Nanobody variants against a superoxide dismutase family protein

The target, from an Oscillospiraceae bacterium: MFVNMTKYAFMEQERAVLYADMNSTDGSGGINGGVFVFNLPEGLYFALELSGLPENSVLPFHVHEGTFCKKAGEKALILPDVSSDSRGNASMQFFIDNAPLWEISGKVIMLHESADGKEPEIACGVLTRIL

The starting binder, a nanobody: QVQLQESGGGLVQAGGSLRLSCAASGRHLIIFNTGWYRQAPGKERELVATIDMLDNTYYADSVRGRFTIARDNAKNTVYLQMNSLNPEDTAVYYCNAEALSFRSGELEDYWGQGTQVTVSS

Computed backbone of the complex, before any changes:
């Protein structure tokens, strides 16, 4: 890809993008998709697309301490719940202004199911800088 | 793939106005930056204006104060309002969209076919 130098100079100033490749925690391959985090002047802009989710569900969504999905630690950042449609898909965008990018870069992002006060882990990815 | 549709070009007298439209969409992608470039005969393509997902804007010095870029999320369309046009604004205007794939994390750069703007003196 060729980037115009004028556009690059203003677009690349202090901006970064994280990407998490999201996959089922049980190895089934049933849940997949991606999460982007854009470091914008106003804060962090999240965009996600997920498939294979429980249908018509509201799912807890968090960044956790740790750098590996199998060794995720305590919740580091509570995000808006992910809502799935009747086909088990979610497409959401939202803004966070209460955490800087460096607090989440390299950390685990986790999707949970909600059942009787329990939040079993169902999908996970690692937020990796791609820009 | 991103599909771009440009419209709104044409012939206008100096001092007049035109409004360009760029509708951009694609499957399994997020379009995070949209804008216009222009290319006059014998010149290199140059950036005119951009807008991101939170409506942060950039304008080239040559158009600042005369051109306004805005987005209508309901229509997935970005508009360039061009006021106080002069003959030096005559060019083919190209819509550009930058997108990232949710499936791969890969960056893609997409261009429209271009729309002619001609400003007569």
């Amino acid at each position: 890809m060729f980037v115009n130098m004028t556009k690059y100079a203003f677009m690349e100033q202090e901006r970064a993008v994280l990407y998490a490749d999201m996959n089922s925690t049980d190895g089934s391959g049933g849940i997949n998709g991606g999460v982007f985090v854009f470091n914008l002047p106003e804060g962090l802009y999240f965009a996600l697309e997920l498939s294979g989710l429980p249908e018509n569900s509201v799912l807890p969504f968090h960044v956790h301490e740790g750098t590996f999905c199998k060794k995720a630690g305590e919740k580091a950042l509570i995000l808006p719940d992910v809502s799935s449609d009747s086909r088990g898909n979610a497409s959401m965008q939202f803004f966070i202004d209460n955490a800087p990018l460096w607090e989440i870069s390299g950390k685990v992002i986790m999707l949970h199911e909600s059942a009787d006060g329990k939040e079993p882990e169902i999908a996970c990815g690692v937020l990796t800088r791609i820009l | 793939q991103v599909q771009l549709q440009e419209s709104g070009g044409g012939l206008v007298q100096a001092g007049g106005s035109l409004r360009l439209s760029c509708a951009a969409s694609g499957r399994h992608l997020i379009i995070f930056n949209t804008g216009w470039y222009r290319q006059a005969p014998g010149k290199e393509r140059e950036l005119v204006a951009t807008i991101d997902m939170l409506d942060n804007t950039y304008y080239a010095d040559s158009v600042r104060g005369r051109f306004t870029i805005a987005r209508d999320n309901a229509k997935n369309t970005v508009y360039l309002q061009m006021n106080s046009l002069n003959p030096e604004d005559t060019a083919v205007y190209y819509c550009n969209a930058e997108a990232l794939s949710f499936r791969s994390g890969e960056l893609e750069d997409y261009w429209g076919q271009g729309t002619q703007v001609t400003v007569s003196s």

The site spans target strands carrying Y19, F36, F38, L40, Y45, A47 and E49, along with K7, Y8 and F10 near the N-terminus. At the start, binder I30, F32, M53 and L100 gather around target F38, while binder F102 lies across target G34, F36 and A47 through E49. Numbering runs sequentially along each chain, with no antibody scheme.

Every structure and binding outcome here is a computational prediction, not a measurement. Each mutant is made from the running best, initially the starting binder, and compared with it.

Suppose S104T were present. Would the nanobody be predicted to bind more poorly?

Result: Yes, far more poorly. Binder S104, in CDR3, only grazes target Y19, and the mutant has no reliable pose. Threonine's branch might restrict the loop, but so faint a contact does not explain the loss.

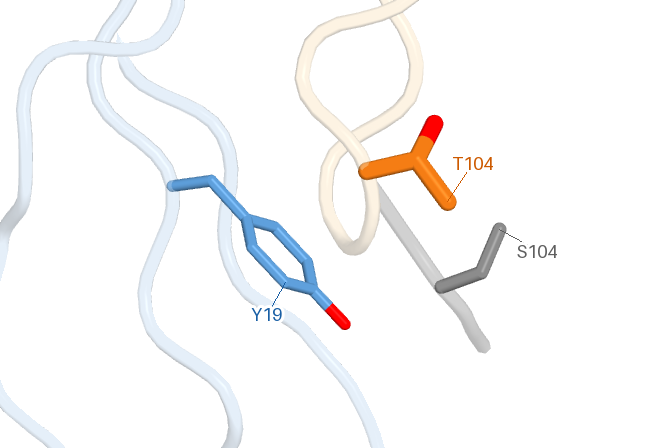
S104T overlaid on the starting pose near target Y19, with the old side chain gray, the new one orange and target residues blue. Dashes in these pictures mark polar contacts in a single prediction; a bond that most other predictions lack is treated as absent in the text.

True or false: N33E with L100V would cost the binder some predicted binding.

Result: True, much is lost. Binder N33 in CDR1 brushes target K7, and L100 in CDR3 rests on target F36 and F38. The mutant cannot be placed with confidence. The shorter valine may fail to reach those rings, though the new charge at 33 could also be responsible.

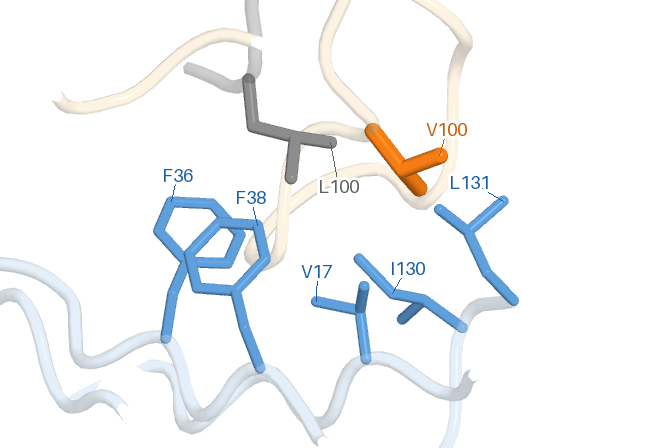
L100V overlaid on the starting pose, with target V17, F36, F38, I130 and L131.

True or false: the E98Y mutant is predicted to bind less tightly than the running best.

Result: True, it binds less tightly in the model. Binder E98, in CDR3, forms a salt bridge with target K7. Tyrosine instead lies against target T6 and F10, in a different pose. The bulky ring may favor a less suitable arrangement, so the lost charge need not be the cause.

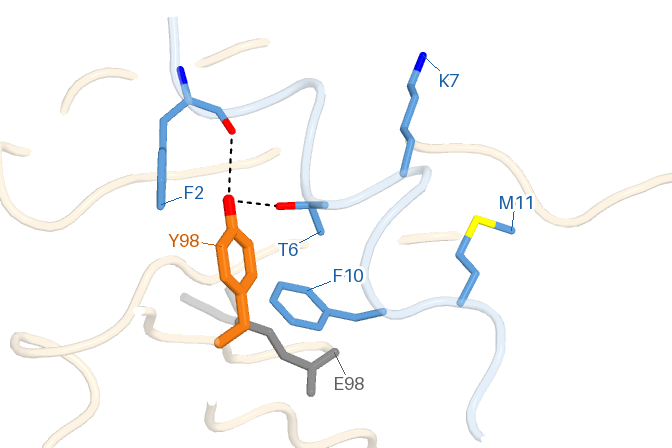
E98Y with target F2, T6, K7, F10 and M11.

Can you tell whether D52K damages the modelled interface?

Result: Yes, predicted binding suffers badly. Binder D52, in CDR2, makes only glancing contact with target L40. With a long, positive lysine there, no dependable pose emerges, and the original contact offers little explanation.

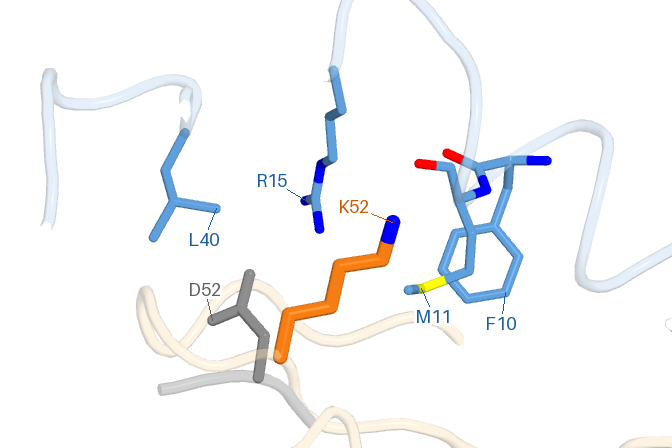
D52K overlaid on the starting pose, with target F10, M11, R15 and L40.

Does the D52A mutant outperform the running best in predicted binding?

Result: No, it falls far short. Trading the faint touch on target L40 for a small, neutral alanine also leaves the pose uncertain. Since both a longer and a shorter residue fail, aspartate itself may matter, perhaps by shaping CDR2.

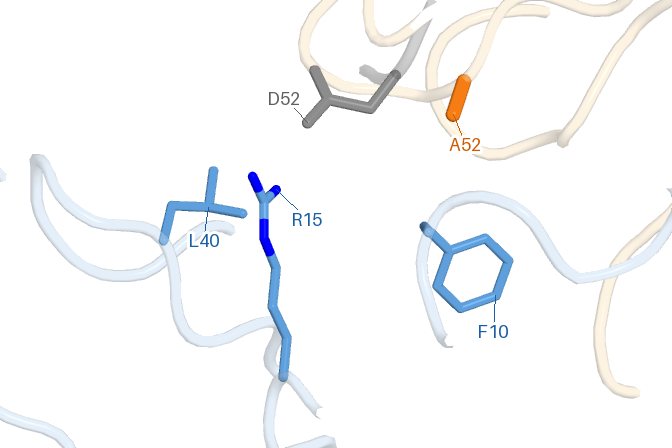
D52A with target F10, R15 and L40.

Suppose I30F and F102Y were both present. Would this be a poorer binder in the model?

Result: Yes, a much poorer one. Binder I30, in CDR1, leans on target F36 and F38. Binder F102, in CDR3, covers the neighboring strand surface and makes a backbone hydrogen bond with target Y19. No convincing pose remains. Both replacements add bulk, so crowding is plausible, but neither is tested alone.

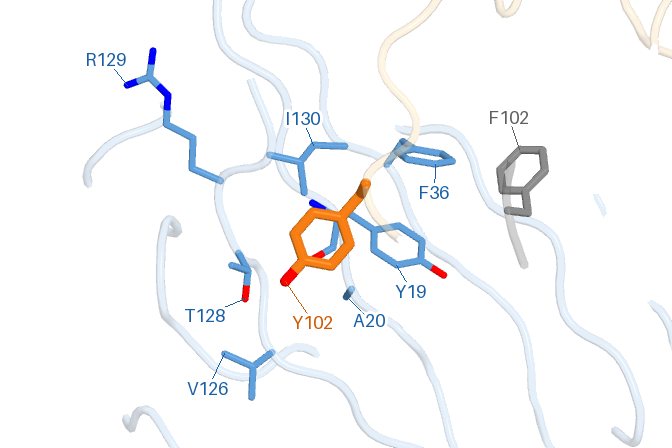
F102Y overlaid on the starting pose, with target residues including Y19, A20, F36 and I130.

True or false: I30L with N33L would cost the binder some predicted binding.

Result: False; it gains binding, and this mutant becomes the running best. Leucine at 30 keeps the contacts with target F36 and F38 and adds A47. Position 33 goes from brushing target K7 to resting on T6. The pose shifts, and binder E98 loses its salt bridge with target K7. Better nonpolar packing probably outweighs that loss, though the credit belongs to the pair.

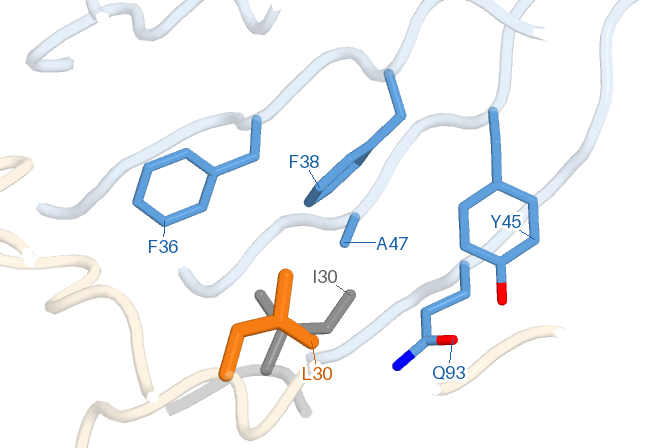
I30L with target F36, F38, Y45, A47 and Q93.

True or false: the L54F mutant is predicted to bind less tightly than the running best.

Result: False; it is modelled to bind more tightly, and L54F is carried forward. In the running best, binder L54 in CDR2 sits against target Y45. Phenylalanine also reaches target F38 and L40, suggesting that a broad ring covers this hydrophobic patch better. As the pose shifts, binder E98 regains target K7 and hydrogen-bonds to Y8. Binder Y37 hydrogen-bonds to target K7, while binder L33 leaves target T6.

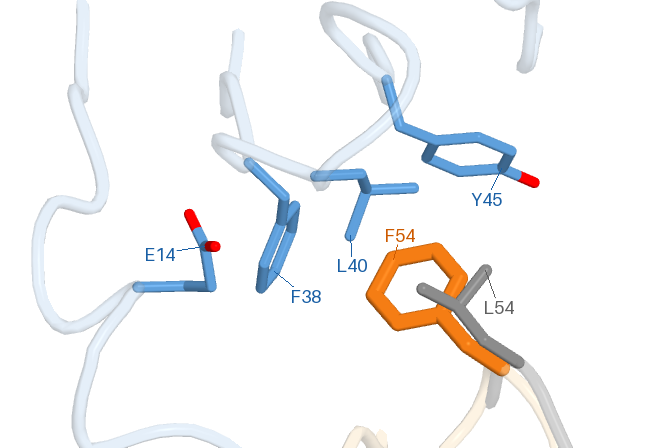
L54F with target E14, F38, L40 and Y45.

Can you tell whether G105D damages the modelled interface?

Result: Yes, predicted binding suffers greatly. Binder G105, in CDR3, skims target Y19, F36 and I130. Aspartate presses on Y19, and binder F32 and L33 pick up target F10 and Y8, respectively. These added contacts do not explain a loss. The loop may need glycine's flexibility, or a charge may sit badly beside this largely nonpolar surface.

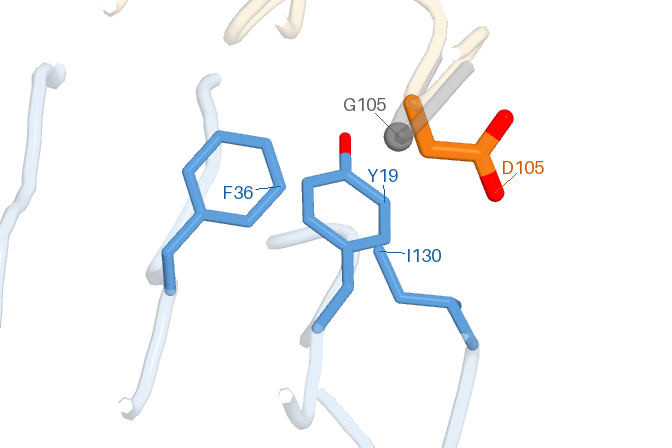
G105D with target Y19, F36 and I130.

Does S104T, made in the present running best, outperform it in predicted binding?

Result: No, they perform alike, and serine stays. Binder S104 now has a backbone hydrogen bond with target Y19, whereas threonine only grazes that residue. The bond from binder Y37 to target K7 also disappears. A replacement that was very costly at the start is tolerated here, perhaps because the rest of the interface is now more secure.

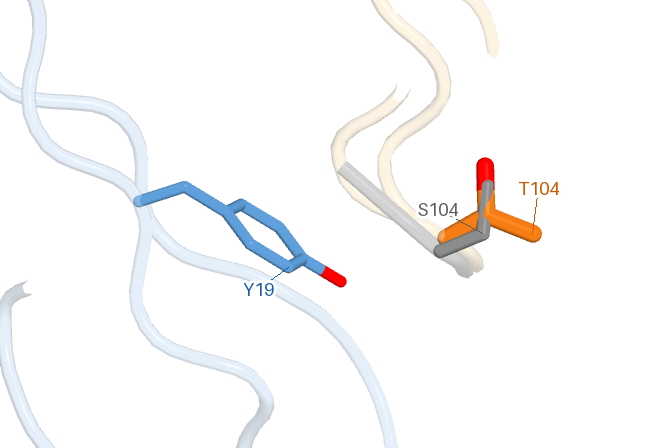
S104T with target Y19.

Suppose E106K were present. Would the nanobody be predicted to bind more poorly?

Result: No, about as well as before, and it is not kept. Neither glutamate nor lysine at this CDR3 position holds a lasting contact with the target, which probably explains why reversing the charge matters so little.

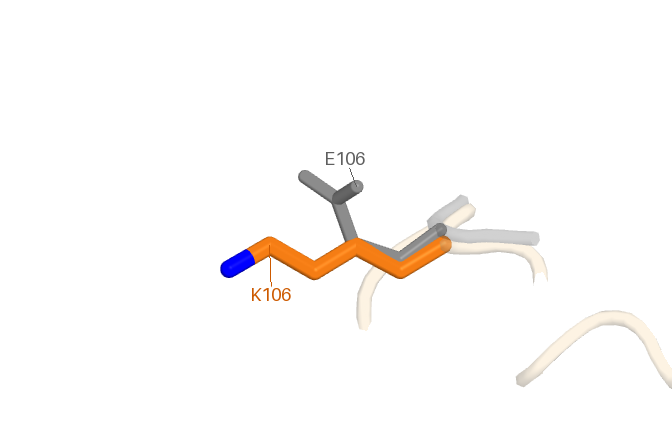
E106K, with no target residue close enough to be drawn.

True or false: E98L would cost the binder some predicted binding.

Result: False; binding is retained, though without a gain E98 stays. Leucine gives up the salt bridge with target K7 and the hydrogen bond with Y8, forming no steady contact instead. Binder L33 and Y37 also let go of target K7. These polar bonds seem dispensable here, possibly because water satisfies the same groups nearly as well.

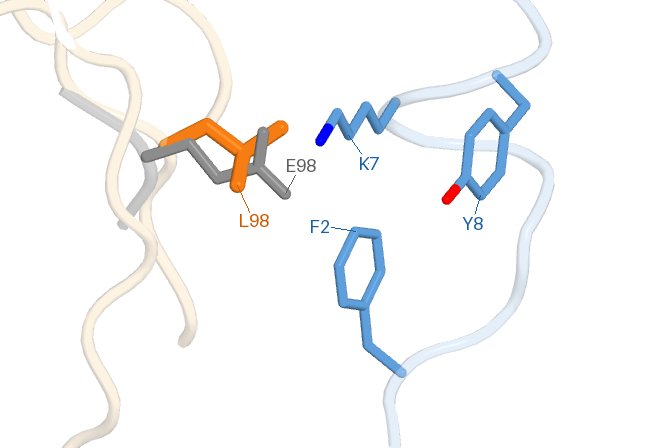
E98L with target F2, K7 and Y8.

True or false: the mutant with F54Q and S101T is predicted to bind less tightly than the running best.

Result: True, far less tightly in the model. Binder F54 spans target F38, L40 and Y45, but polar glutamine keeps only L40. In CDR3, serine and threonine at 101 both just skim target Y19 and F36. Losing the ring is the likelier cause, although the pairing leaves that unproven.

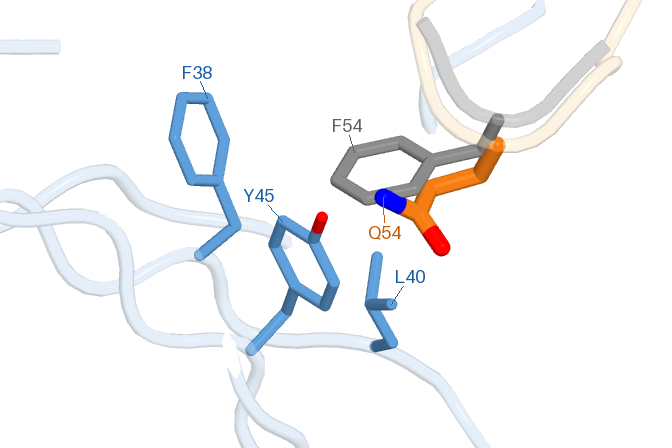
F54Q with target F38, L40 and Y45.

Can you tell whether Y58K with F102Y damages the modelled interface?

Result: No, predicted binding holds, and the running best is unchanged. Neither residue at 58, in CDR2, steadily contacts the target. Binder Y102 keeps the backbone bonds to target Y19 and G34 and the packing on F36 and A47 through E49, now resting on G34 too. Hydrogen bonds from binder Y37 and E98 to target K7 and Y8 drop away. Tyrosine's hydroxyl appears to fit, casting suspicion on I30F in the earlier pairing, though that was a different background.

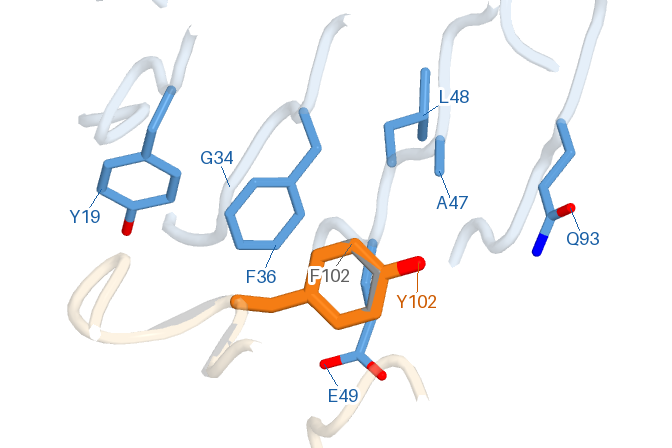
F102Y with target Y19, G34, F36, A47, L48, E49 and Q93.

Does the mutant with N56D and F102Y outperform the running best in predicted binding?

Result: No, they perform alike, so neither replacement is kept. Position 56, in CDR2, trades packing on target F10 for a salt bridge with R15. Binder Y102 covers much the same surface as phenylalanine and keeps the bond to target Y19, but not the one to G34. Binder L33 and Y37 lose target K7. The new ion pair may merely offset these losses.

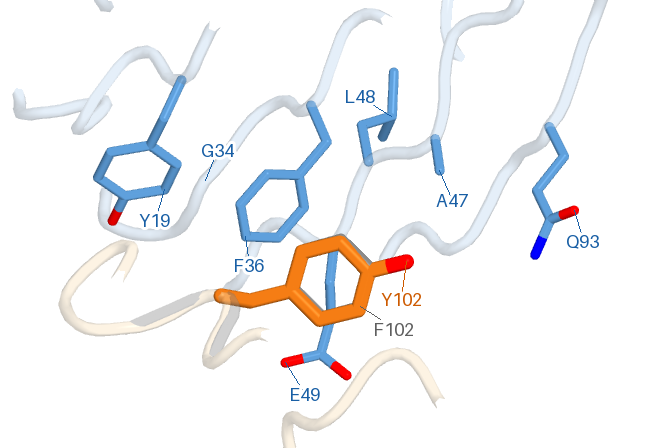
F102Y with target residues including Y19, G34, F36, A47 and E49.

Suppose F32I were present. Would this be a poorer binder in the model?

Result: No, a better one, and it becomes the running best. Binder F32, in CDR1, has by now settled against target M11. Isoleucine instead contacts target Y8 and F38, and binder L33 also gains Y8, although binder Y37 loses its bond to target K7. The compact side chain seems to fit better between the N-terminal segment and the strands.

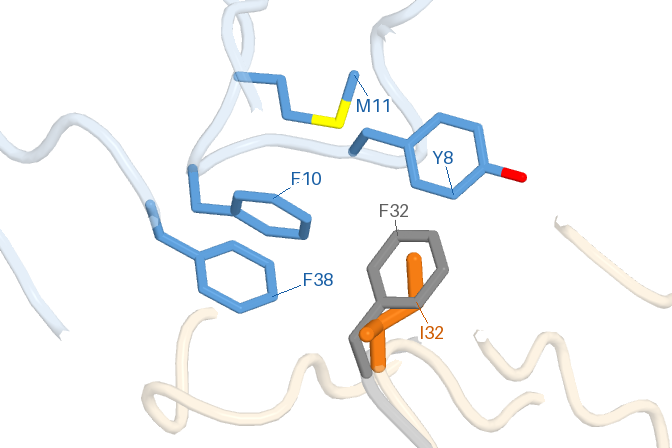
F32I with target Y8, F10, M11 and F38.

True or false: L29F with Y58F would cost the binder some predicted binding.

Result: False; binding is about level, and the pair is left behind. Neither binder position 29 in CDR1 nor 58 in CDR2 has a persistent target contact before or after. Added hydrophobicity probably achieves little without a surface to cover.

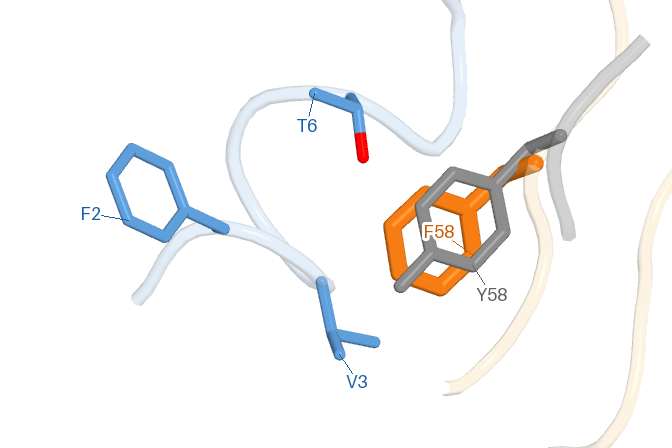
Y58F with target F2, V3 and T6.

True or false: the mutant with S101W and R103M is predicted to bind less tightly than the running best.

Result: False; modelled binding is roughly equal, and neither is adopted. Tryptophan at 101 only brushes target Y19 and F36, as serine does. Methionine at 103 preserves arginine's backbone bond to target Y19, which needs no particular side chain, and adds packing on target N32. Binder L30 loses target A47 and binder F102 loses packing on target G34, perhaps cancelling any benefit.

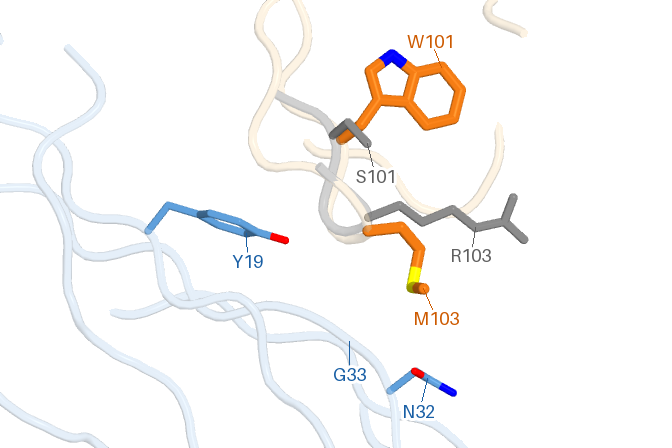
R103M and S101W with target Y19, N32 and G33.

The best design overall carries I30L, F32I, N33L and L54F. It has a confidently modelled interface and is predicted to bind far better than the start.

Its sequence: QVQLQESGGGLVQAGGSLRLSCAASGRHLLIILTGWYRQAPGKERELVATIDMFDNTYYADSVRGRFTIARDNAKNTVYLQMNSLNPEDTAVYYCNAEALSFRSGELEDYWGQGTQVTVSS

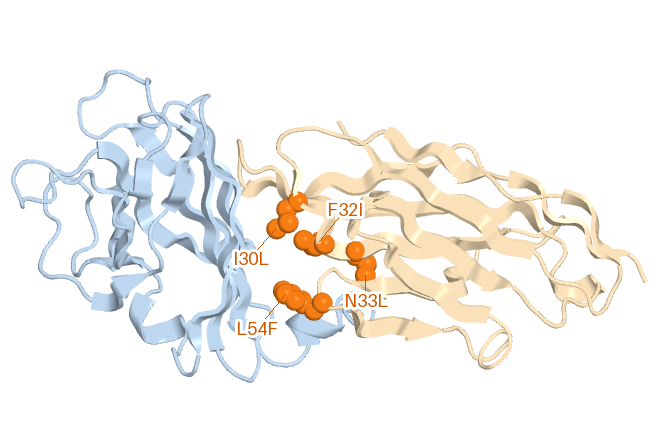
The whole final complex, with the target pale blue, the binder pale orange and side chains that differ from the start as orange spheres.

The predictions favor a binder that covers the hydrophobic surface around target F38. Aliphatic side chains suit CDR1: L30 on target F38 and A47, I32 on Y8 and F38, and L33 on K7 and Y8. Position 54 favors an aromatic ring across target F10, F38, L40 and Y45, beside binder M53. In CDR3, L100 covers target F36 and F38, phenylalanine or tyrosine at 102 lies along the strands, and residues 102 through 104 make backbone hydrogen bonds with target Y19.

The predictions also favor keeping binder D52 and G105. They argue against tyrosine at 98 and, less certainly because these come in pairs, glutamine at 54, phenylalanine at 30, glutamate at 33 and valine at 100. Salt bridges to target K7 or R15 appear optional, and the replacements tried at binder positions 29, 58 and 106 offer no gain. Tolerance can depend on the rest of the binder, as S104T shows, so each replacement is best judged in the design that will carry it.